The starting design is a 118-residue nanobody that sits against the bacterial ethanolamine utilization protein EutQ, using all three CDR loops and part of its framework. Every structure and outcome here is computed, and nothing has been measured at the bench.

The target sequence: MSEVIHFQRSALQFQPYGGQPVERAALCRLIGAADSQTMGAGIACFDGCSIEWTVLYDELIVVLEGHFRLRLGDRVVEAGPGDVIWVPEHTALAYEGEQARVFYALYPVDWQTRNA

The starting nanobody: QVQLVESGGGMVQPGGSLRLSCAASGFTSKIPVMSWVRRAPGKGPEWVSTIYVDNGKTNYADSVKGRFTISRDNAKNTLYLQMNSLKPEDTALYYCAAPTEDDNQQHWGQGTQVTVSS

Backbone model:
Amino acid sequence: MSEVIHFQRSALQFQPYGGQPVERAALCRLIGAADSQTMGAGIACFDGCSIEWTVLYDELIVVLEGHFRLRLGDRVVEAGPGDVIWVPEHTALAYEGEQARVFYALYPVDWQTRNA
Amino acid sequence: QVQLVESGGGMVQPGGSLRLSCAASGFTSKIPVMSWVRRAPGKGPEWVSTIYVDNGKTNYADSVKGRFTISRDNAKNTLYLQMNSLKPEDTALYYCAAPTEDDNQQHWGQGTQVTVSS
Repeated sequence: MSEVIHFQRSALQFQPYGGQPVERAALCRLIGAADSQTMGAGIACFDGCSIEWTVLYDELIVVLEGHFRLRLGDRVVEAGPGDVIWVPEHTALAYEGEQARVFYALYPVDWQTRNA
Repeated sequence: QVQLVESGGGMVQPGGSLRLSCAASGFTSKIPVMSWVRRAPGKGPEWVSTIYVDNGKTNYADSVKGRFTISRDNAKNTLYLQMNSLKPEDTALYYCAAPTEDDNQQHWGQGTQVTVSS
């Protein structure tokens, strides 16, 4: 059974993401499968990168800082602080940004094993 | 060191069939899920199909349901896509993709070209 967790901004620790140096793409996973049986959540940063991915979960993204882009082939979604993006499962995309910081939530948290 | 190598593409007439393969090597941890993604000329990537390694569950894009079958040979660490009743709209560069559990990173192959035309 999970407890209430307070993630203070000053204590967040980021790891490199998408095969990039941490200054270009970084992830701080907040809620994973060890904490939750349903949703996952974290903070991601993107600065001068293009990280290709196909989401295997439903995802909500809230832009906290900077300029965020979601590339969908020939279509690009441009977003700034306060904007929210819904990304349904099986969307092929690229995450991009300039000094971008986003909060994401996703379902299901165990998407890698999916009903294991 | 991680490598995904697609093969089996080619030219085929409408209504024909092809079987794509993706050989995975260099993975030191379990690959939990594998996917096929395609990129048609002048278009962005399109998800095609996913297979979950542990339980064999599969998912397909609506555009390929009933025509394509994803499968995997766990002993050979090889992903397959059987494509039947091919249409010109299936013309694309087909990639296999796999995340790893260790480095939180999506890995891609170089792709194999499928061309459907008369």

Numbering runs sequentially along each chain, not by an antibody scheme. In the binder's framework, R39 forms a salt bridge with target E52, P45 rests on target A92, and W47 covers target T54 and H90. In CDR1, P32 and V33 meet target Q112 and L56, respectively. CDR2 sets Y52 against target R114 and N59 against target H90. In CDR3, P99 touches target W53 and W111, while Q106 also leans on W53. Each mutant is built from, and compared with, the best design so far, called the reference.

The first mutant combines P32S and Y52F, changing the proline beside target Q112 and the tyrosine beside target R114. Predicted binding is reduced. Both contacts survive, and S32 even adds a hydrogen bond to the backbone of target Q112, so the contacts do not explain the decline.

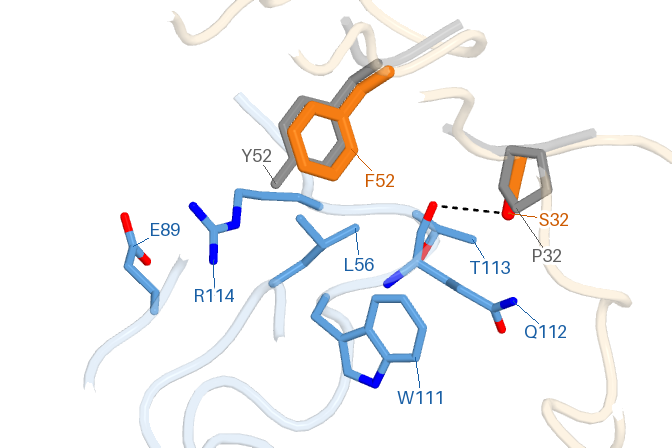
P32S and Y52F near target Q112 and R114, with old side chains in gray, new ones in orange and target residues in blue. Only one of the repeated predictions is pictured each time, with dashes for its possible hydrogen bonds; some don't hold up in repeat predictions, and the text doesn't count them.

Next come P99V and Q106F in CDR3, where both old residues touch target W53 and the proline also meets target W111. Predicted affinity rises, and this mutant becomes the reference. V99 keeps both tryptophan contacts, while F106 spans target W53 and T54. Elsewhere, binder V33 reaches target Q112, the backbone of binder T100 hydrogen-bonds to that same glutamine, and binder N55 bonds to the backbone of target T113. Nonpolar side chains plausibly suit this aromatic patch, though this mutant cannot divide the credit between its edits.

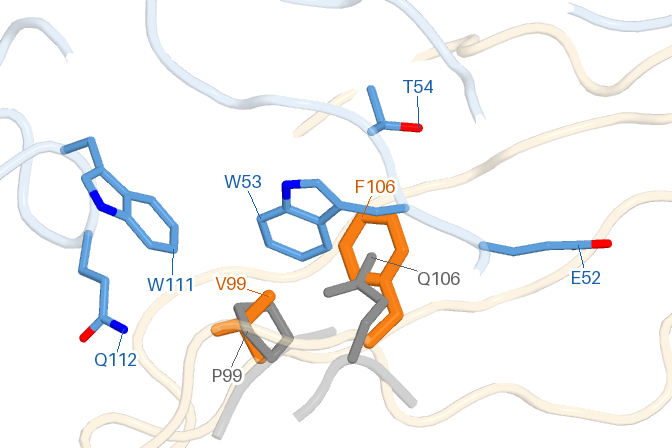
P99V and Q106F beside target W53, T54 and W111.

F106W enlarges the ring that lies on target W53 and T54. The predicted effect is strongly negative. W106 keeps those contacts, reaches target L56 and hydrogen-bonds to the T54 backbone, but binder T100 and D103 lose their backbone bonds to target Q112, as does binder N104 to target Y17. The larger ring may gain its local contacts by displacing the rest of CDR3.

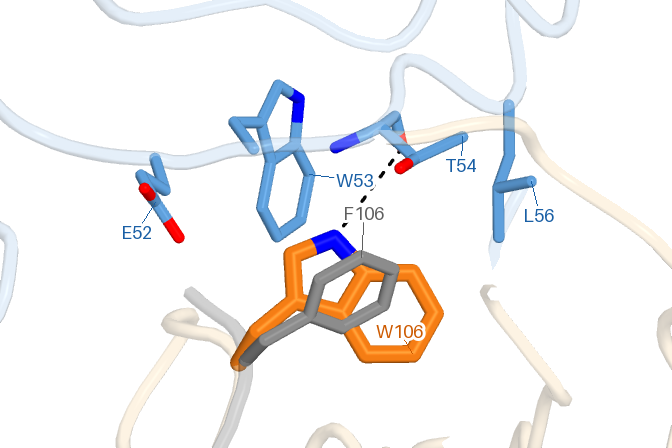
F106W with target W53, T54 and L56.

N59L replaces the CDR2 asparagine on target H90, and V99I lengthens the valine on target W53 and W111. Together they underperform badly in silico. No reliable binding arrangement emerges, so there are no new contacts to inspect. Crowding at the tryptophans or the loss of a polar group beside the histidine could be responsible.

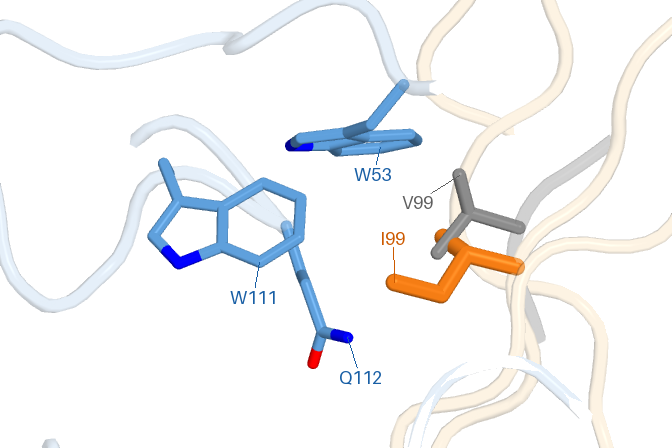
V99I next to target W53, W111 and Q112.

Another mutant pairs V33N in CDR1 with N104V in CDR3. The old valine touches target Q112, and the old asparagine rests on target W111 while its backbone bonds to target Y17. Predicted affinity falls sharply. The nanobody's placement becomes uncertain, leaving it unclear whether added polarity at one site or a branched side chain at the other is the problem.

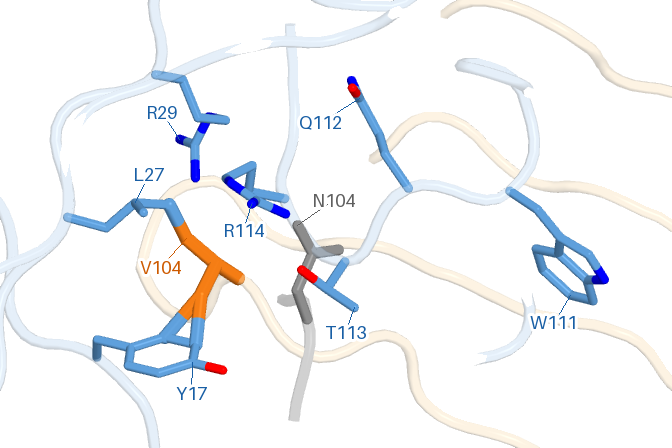
N104V among target Y17, R29 and W111.

Y52T shortens the CDR2 residue lying against target Q112 and R114, while N104Y puts a ring in place of the asparagine at target Y17 and W111. This combination is predicted to diminish binding greatly, and it yields no trustworthy complex. Removing bulk from one loop while adding it to another may spoil the fit.

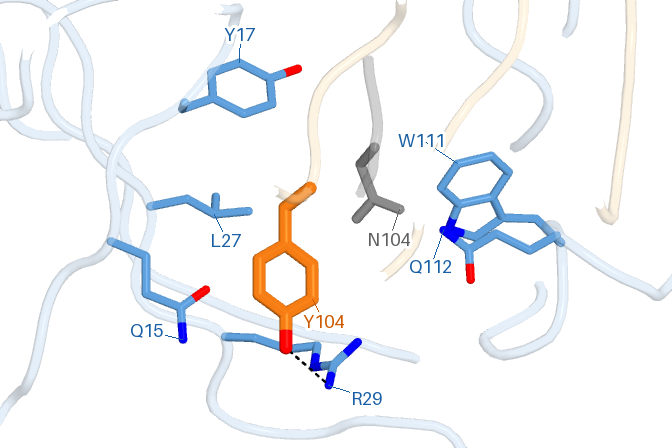
N104Y near target Y17, L27, R29 and W111.

Y52W instead enlarges the tyrosine on target Q112 and R114. It comes with E101N, which neutralizes a CDR3 glutamate that only grazes Q112. Predicted binding is much reduced. W52 contacts target T113 and R114 and bonds to the backbone of target W111, N101 stays peripheral, and binder N104 gains a hydrogen bond to target Q112. The ring no longer rests on Q112, but the contacts offer no clear cause for so large a drop.

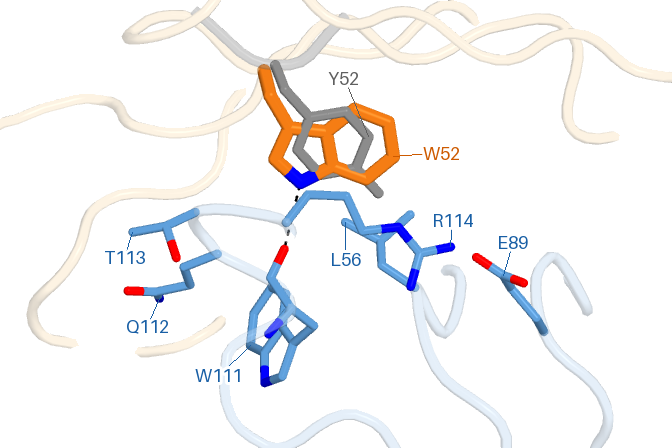
Y52W alongside target W111, T113 and R114.

V99P restores the original proline where valine meets target W53 and W111. The mutant underperforms the reference in silico. Proline still touches both tryptophans, and binder F106 gains a contact with target Y17. However, binder D103 loses its backbone bond to target Q112, and binder N104 leaves target W111 and trades its bond with target Y17 for one with G18. This single edit shows that valine contributes, probably by allowing a loop shape that proline's constrained backbone disfavors.

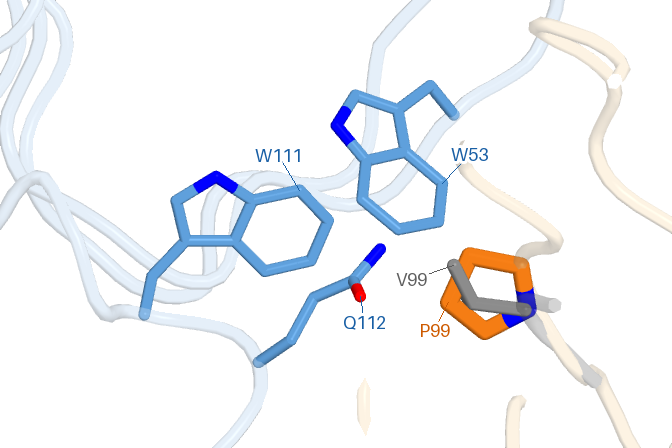
V99P against target W53, W111 and Q112.

K57E reverses the charge of a CDR2 lysine at the fringe of target R114, and F106Y adds a hydroxyl to the ring on target W53 and T54. Predicted affinity falls steeply, with no dependable placement on the target. An acid near arginine looks attractive on paper, and a hydroxyl can be costly to bury, but the two effects cannot be separated here.

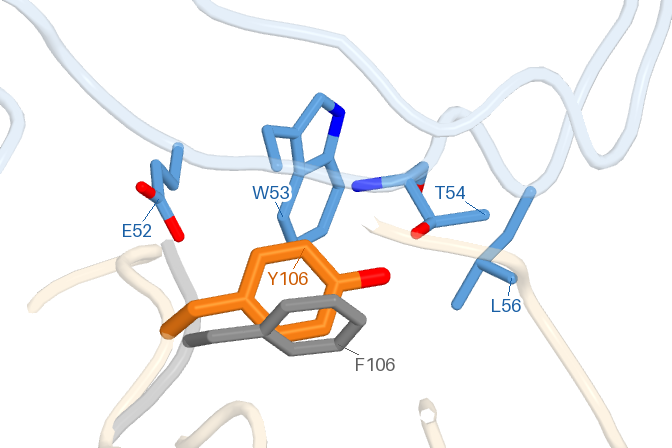
F106Y laid onto the reference's pose, with target W53, T54 and L56.

S35G removes a small CDR1 side chain that just brushes target L56. The predicted effect is negative, and large. G35 makes no lasting target contact, and CDR3 loses the backbone bonds from T100 and D103 to target Q112 and from N104 to target Y17. Serine may support the nanobody's own structure, which would let it matter despite so little direct contact.

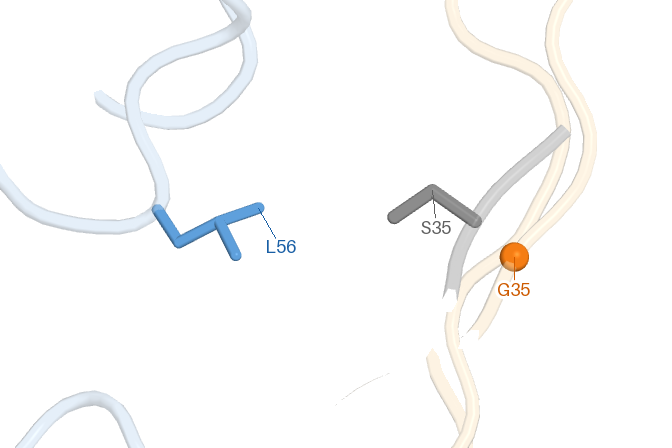
S35G close to target L56.

V33H brings an imidazole ring to the valine's place on target Q112, while E101Q removes the charge from a residue that skims the same glutamine. The pair is predicted to diminish binding severely. No convincing complex forms in the prediction. Both mutants with a polar replacement for binder V33 have fared poorly, which hints at a preference for valine, although each carries a second edit.

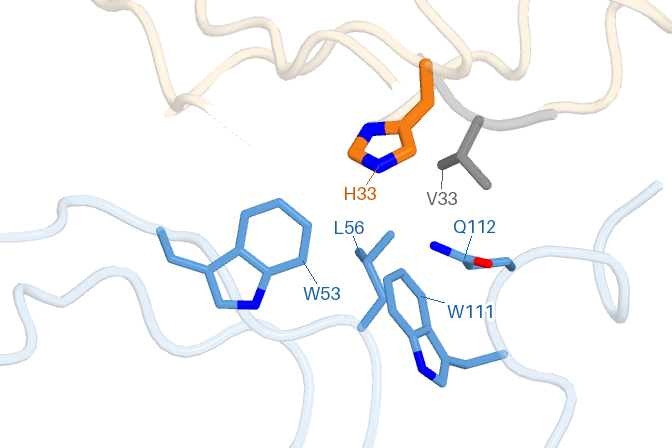
V33H with target L56, W111 and Q112.

N104W, on its own, replaces the asparagine that contacts target Y17 and W111. Predicted binding is reduced. The indole spreads over the target's L27, R29, Y104 and W111, but the backbone bond to Y17 is gone. Binder Y52 also leaves target Q112, and binder K57 ends up near the similarly charged target R114. The extra surface apparently fails to repay these disturbances.

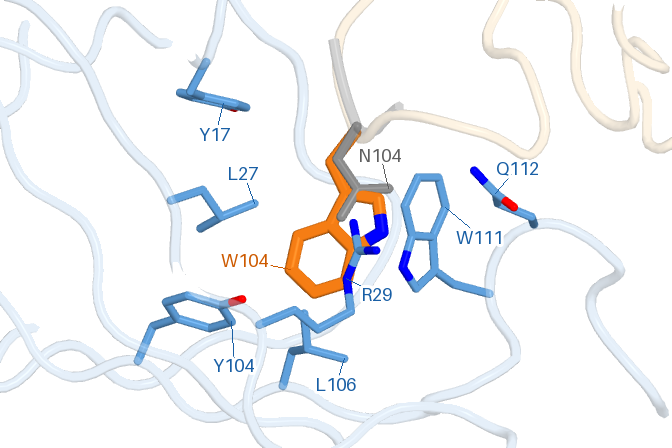
N104W amid the target's L27, R29, Y104 and W111.

N104D gives that same asparagine, at target Y17 and W111, a negative charge with little change in shape. This mutant outperforms in silico and becomes the reference. D104 preserves both contacts and adds a salt bridge with target R29. The likely advantage is that it complements a nearby positive charge without demanding more room.

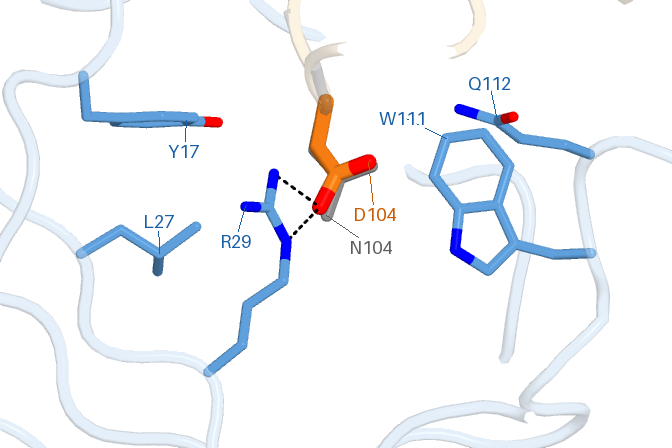
N104D beside target Y17, R29 and W111.

T100L and Q105Y both lie in CDR3, where the threonine's backbone bonds to target Q112 and the glutamine lies along target Y17 and G18. The pair is predicted to boost binding, and both edits join the reference. L100 and Y105 retain those contacts, and binder D102 adds a backbone bond to target Q112. Tyrosine may lie well on the flat surface that a glycine exposes, or leucine may favor the bound loop shape, but neither edit is tested alone.

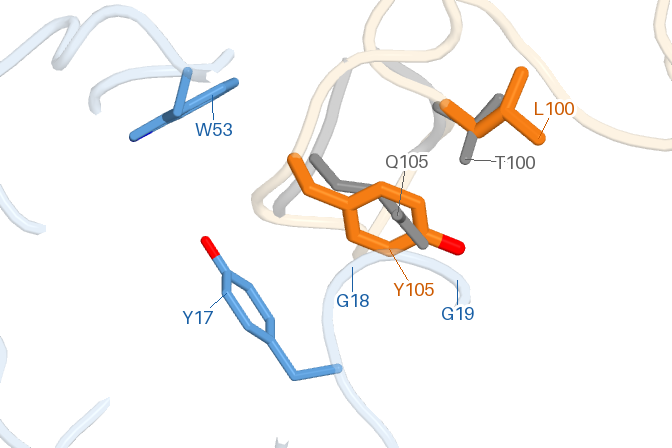
T100L and Q105Y, shown with target Y17, G18, G19 and W53.

N55S shortens the CDR2 asparagine that hydrogen-bonds to the backbone of target T113. Predicted binding is essentially unchanged, and the reference keeps N55. Serine makes only glancing contact with T113, suggesting that this hydrogen bond contributes little overall.

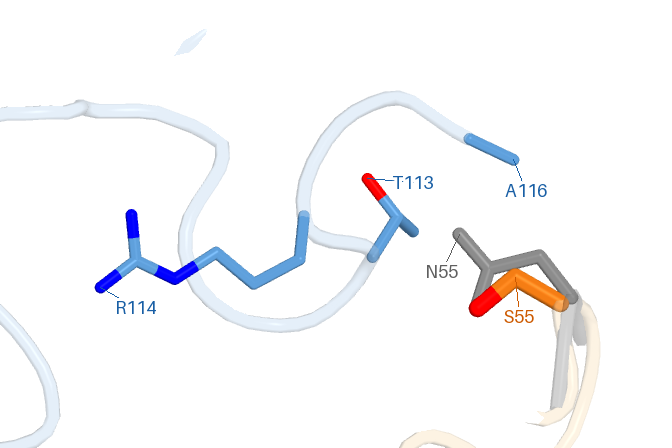
N55S near target T113, R114 and A116.

D104N returns to asparagine at the position that touches target Y17 and W111 and pairs with target R29. Predicted affinity holds about level, so D104 stays. N104 keeps the backbone bond to Y17 but gives up the salt bridge and the packing, while binder K57 is no longer close to target R114. Relief of that repulsion may offset the losses, or the charge may matter less with binder L100 and Y105 present. Aspartate's advantage seems to depend on context.

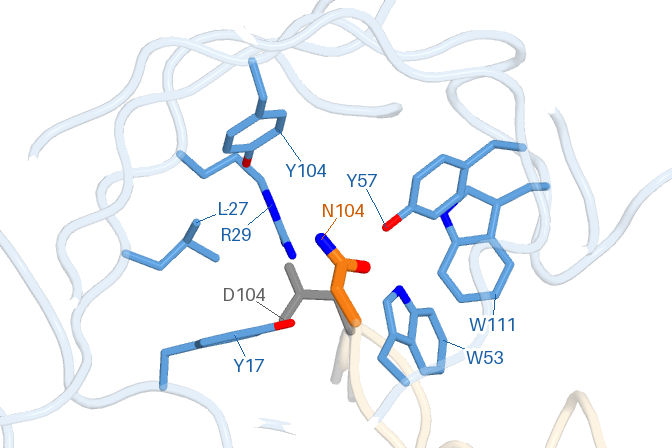
D104N among target Y17, R29 and W111.

The best design overall carries P99V, T100L, N104D, Q105Y and Q106F, all in CDR3. Its predicted binding is greatly improved over the start, and its interface is modelled with confidence.

The final sequence: QVQLVESGGGMVQPGGSLRLSCAASGFTSKIPVMSWVRRAPGKGPEWVSTIYVDNGKTNYADSVKGRFTISRDNAKNTLYLQMNSLKPEDTALYYCAAVLEDDDYFHWGQGTQVTVSS

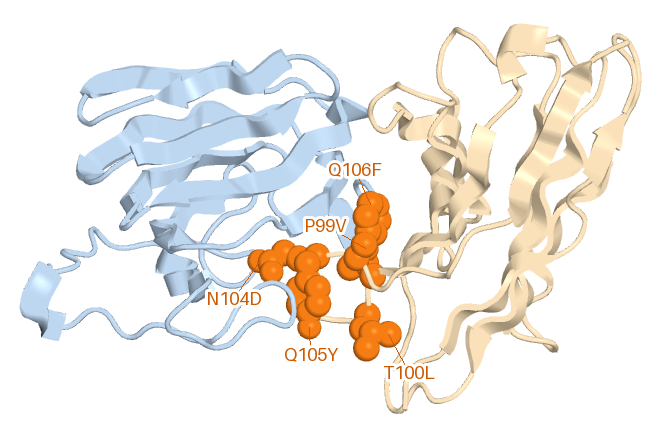
The final complex, with EutQ in pale blue, the nanobody in pale orange and the side chains that differ from the start as orange spheres.

Against EutQ, the predictions favor a CDR3 that covers the target's aromatic residues while keeping its own backbone in position to hydrogen-bond. That means a compact nonpolar valine at binder position 99 against target W53 and W111, and phenylalanine at 106 against target W53 and T54. Binder position 104 suits a small polar residue, either asparagine or an aspartate that can pair with target R29. Leucine at 100 and tyrosine at 105 are favored as a pair, with the ring on target Y17 and G18. The backbones of binder residues 100, 102 and 103 hold target Q112, and that of 104 holds target Y17.

Around this loop, the predictions favor keeping binder S35 and, less certainly, V33 and Y52, which change only in double mutants. The framework contacts from R39, P45 and W47 persist, and W108 rests on target E52, though none of these is tested. The changes to avoid are tryptophan at binder positions 104 or 106, proline at 99 and glycine at 35. Each costs CDR3 at least one of its backbone bonds to the target, and predicted binding falls even where new contacts appear.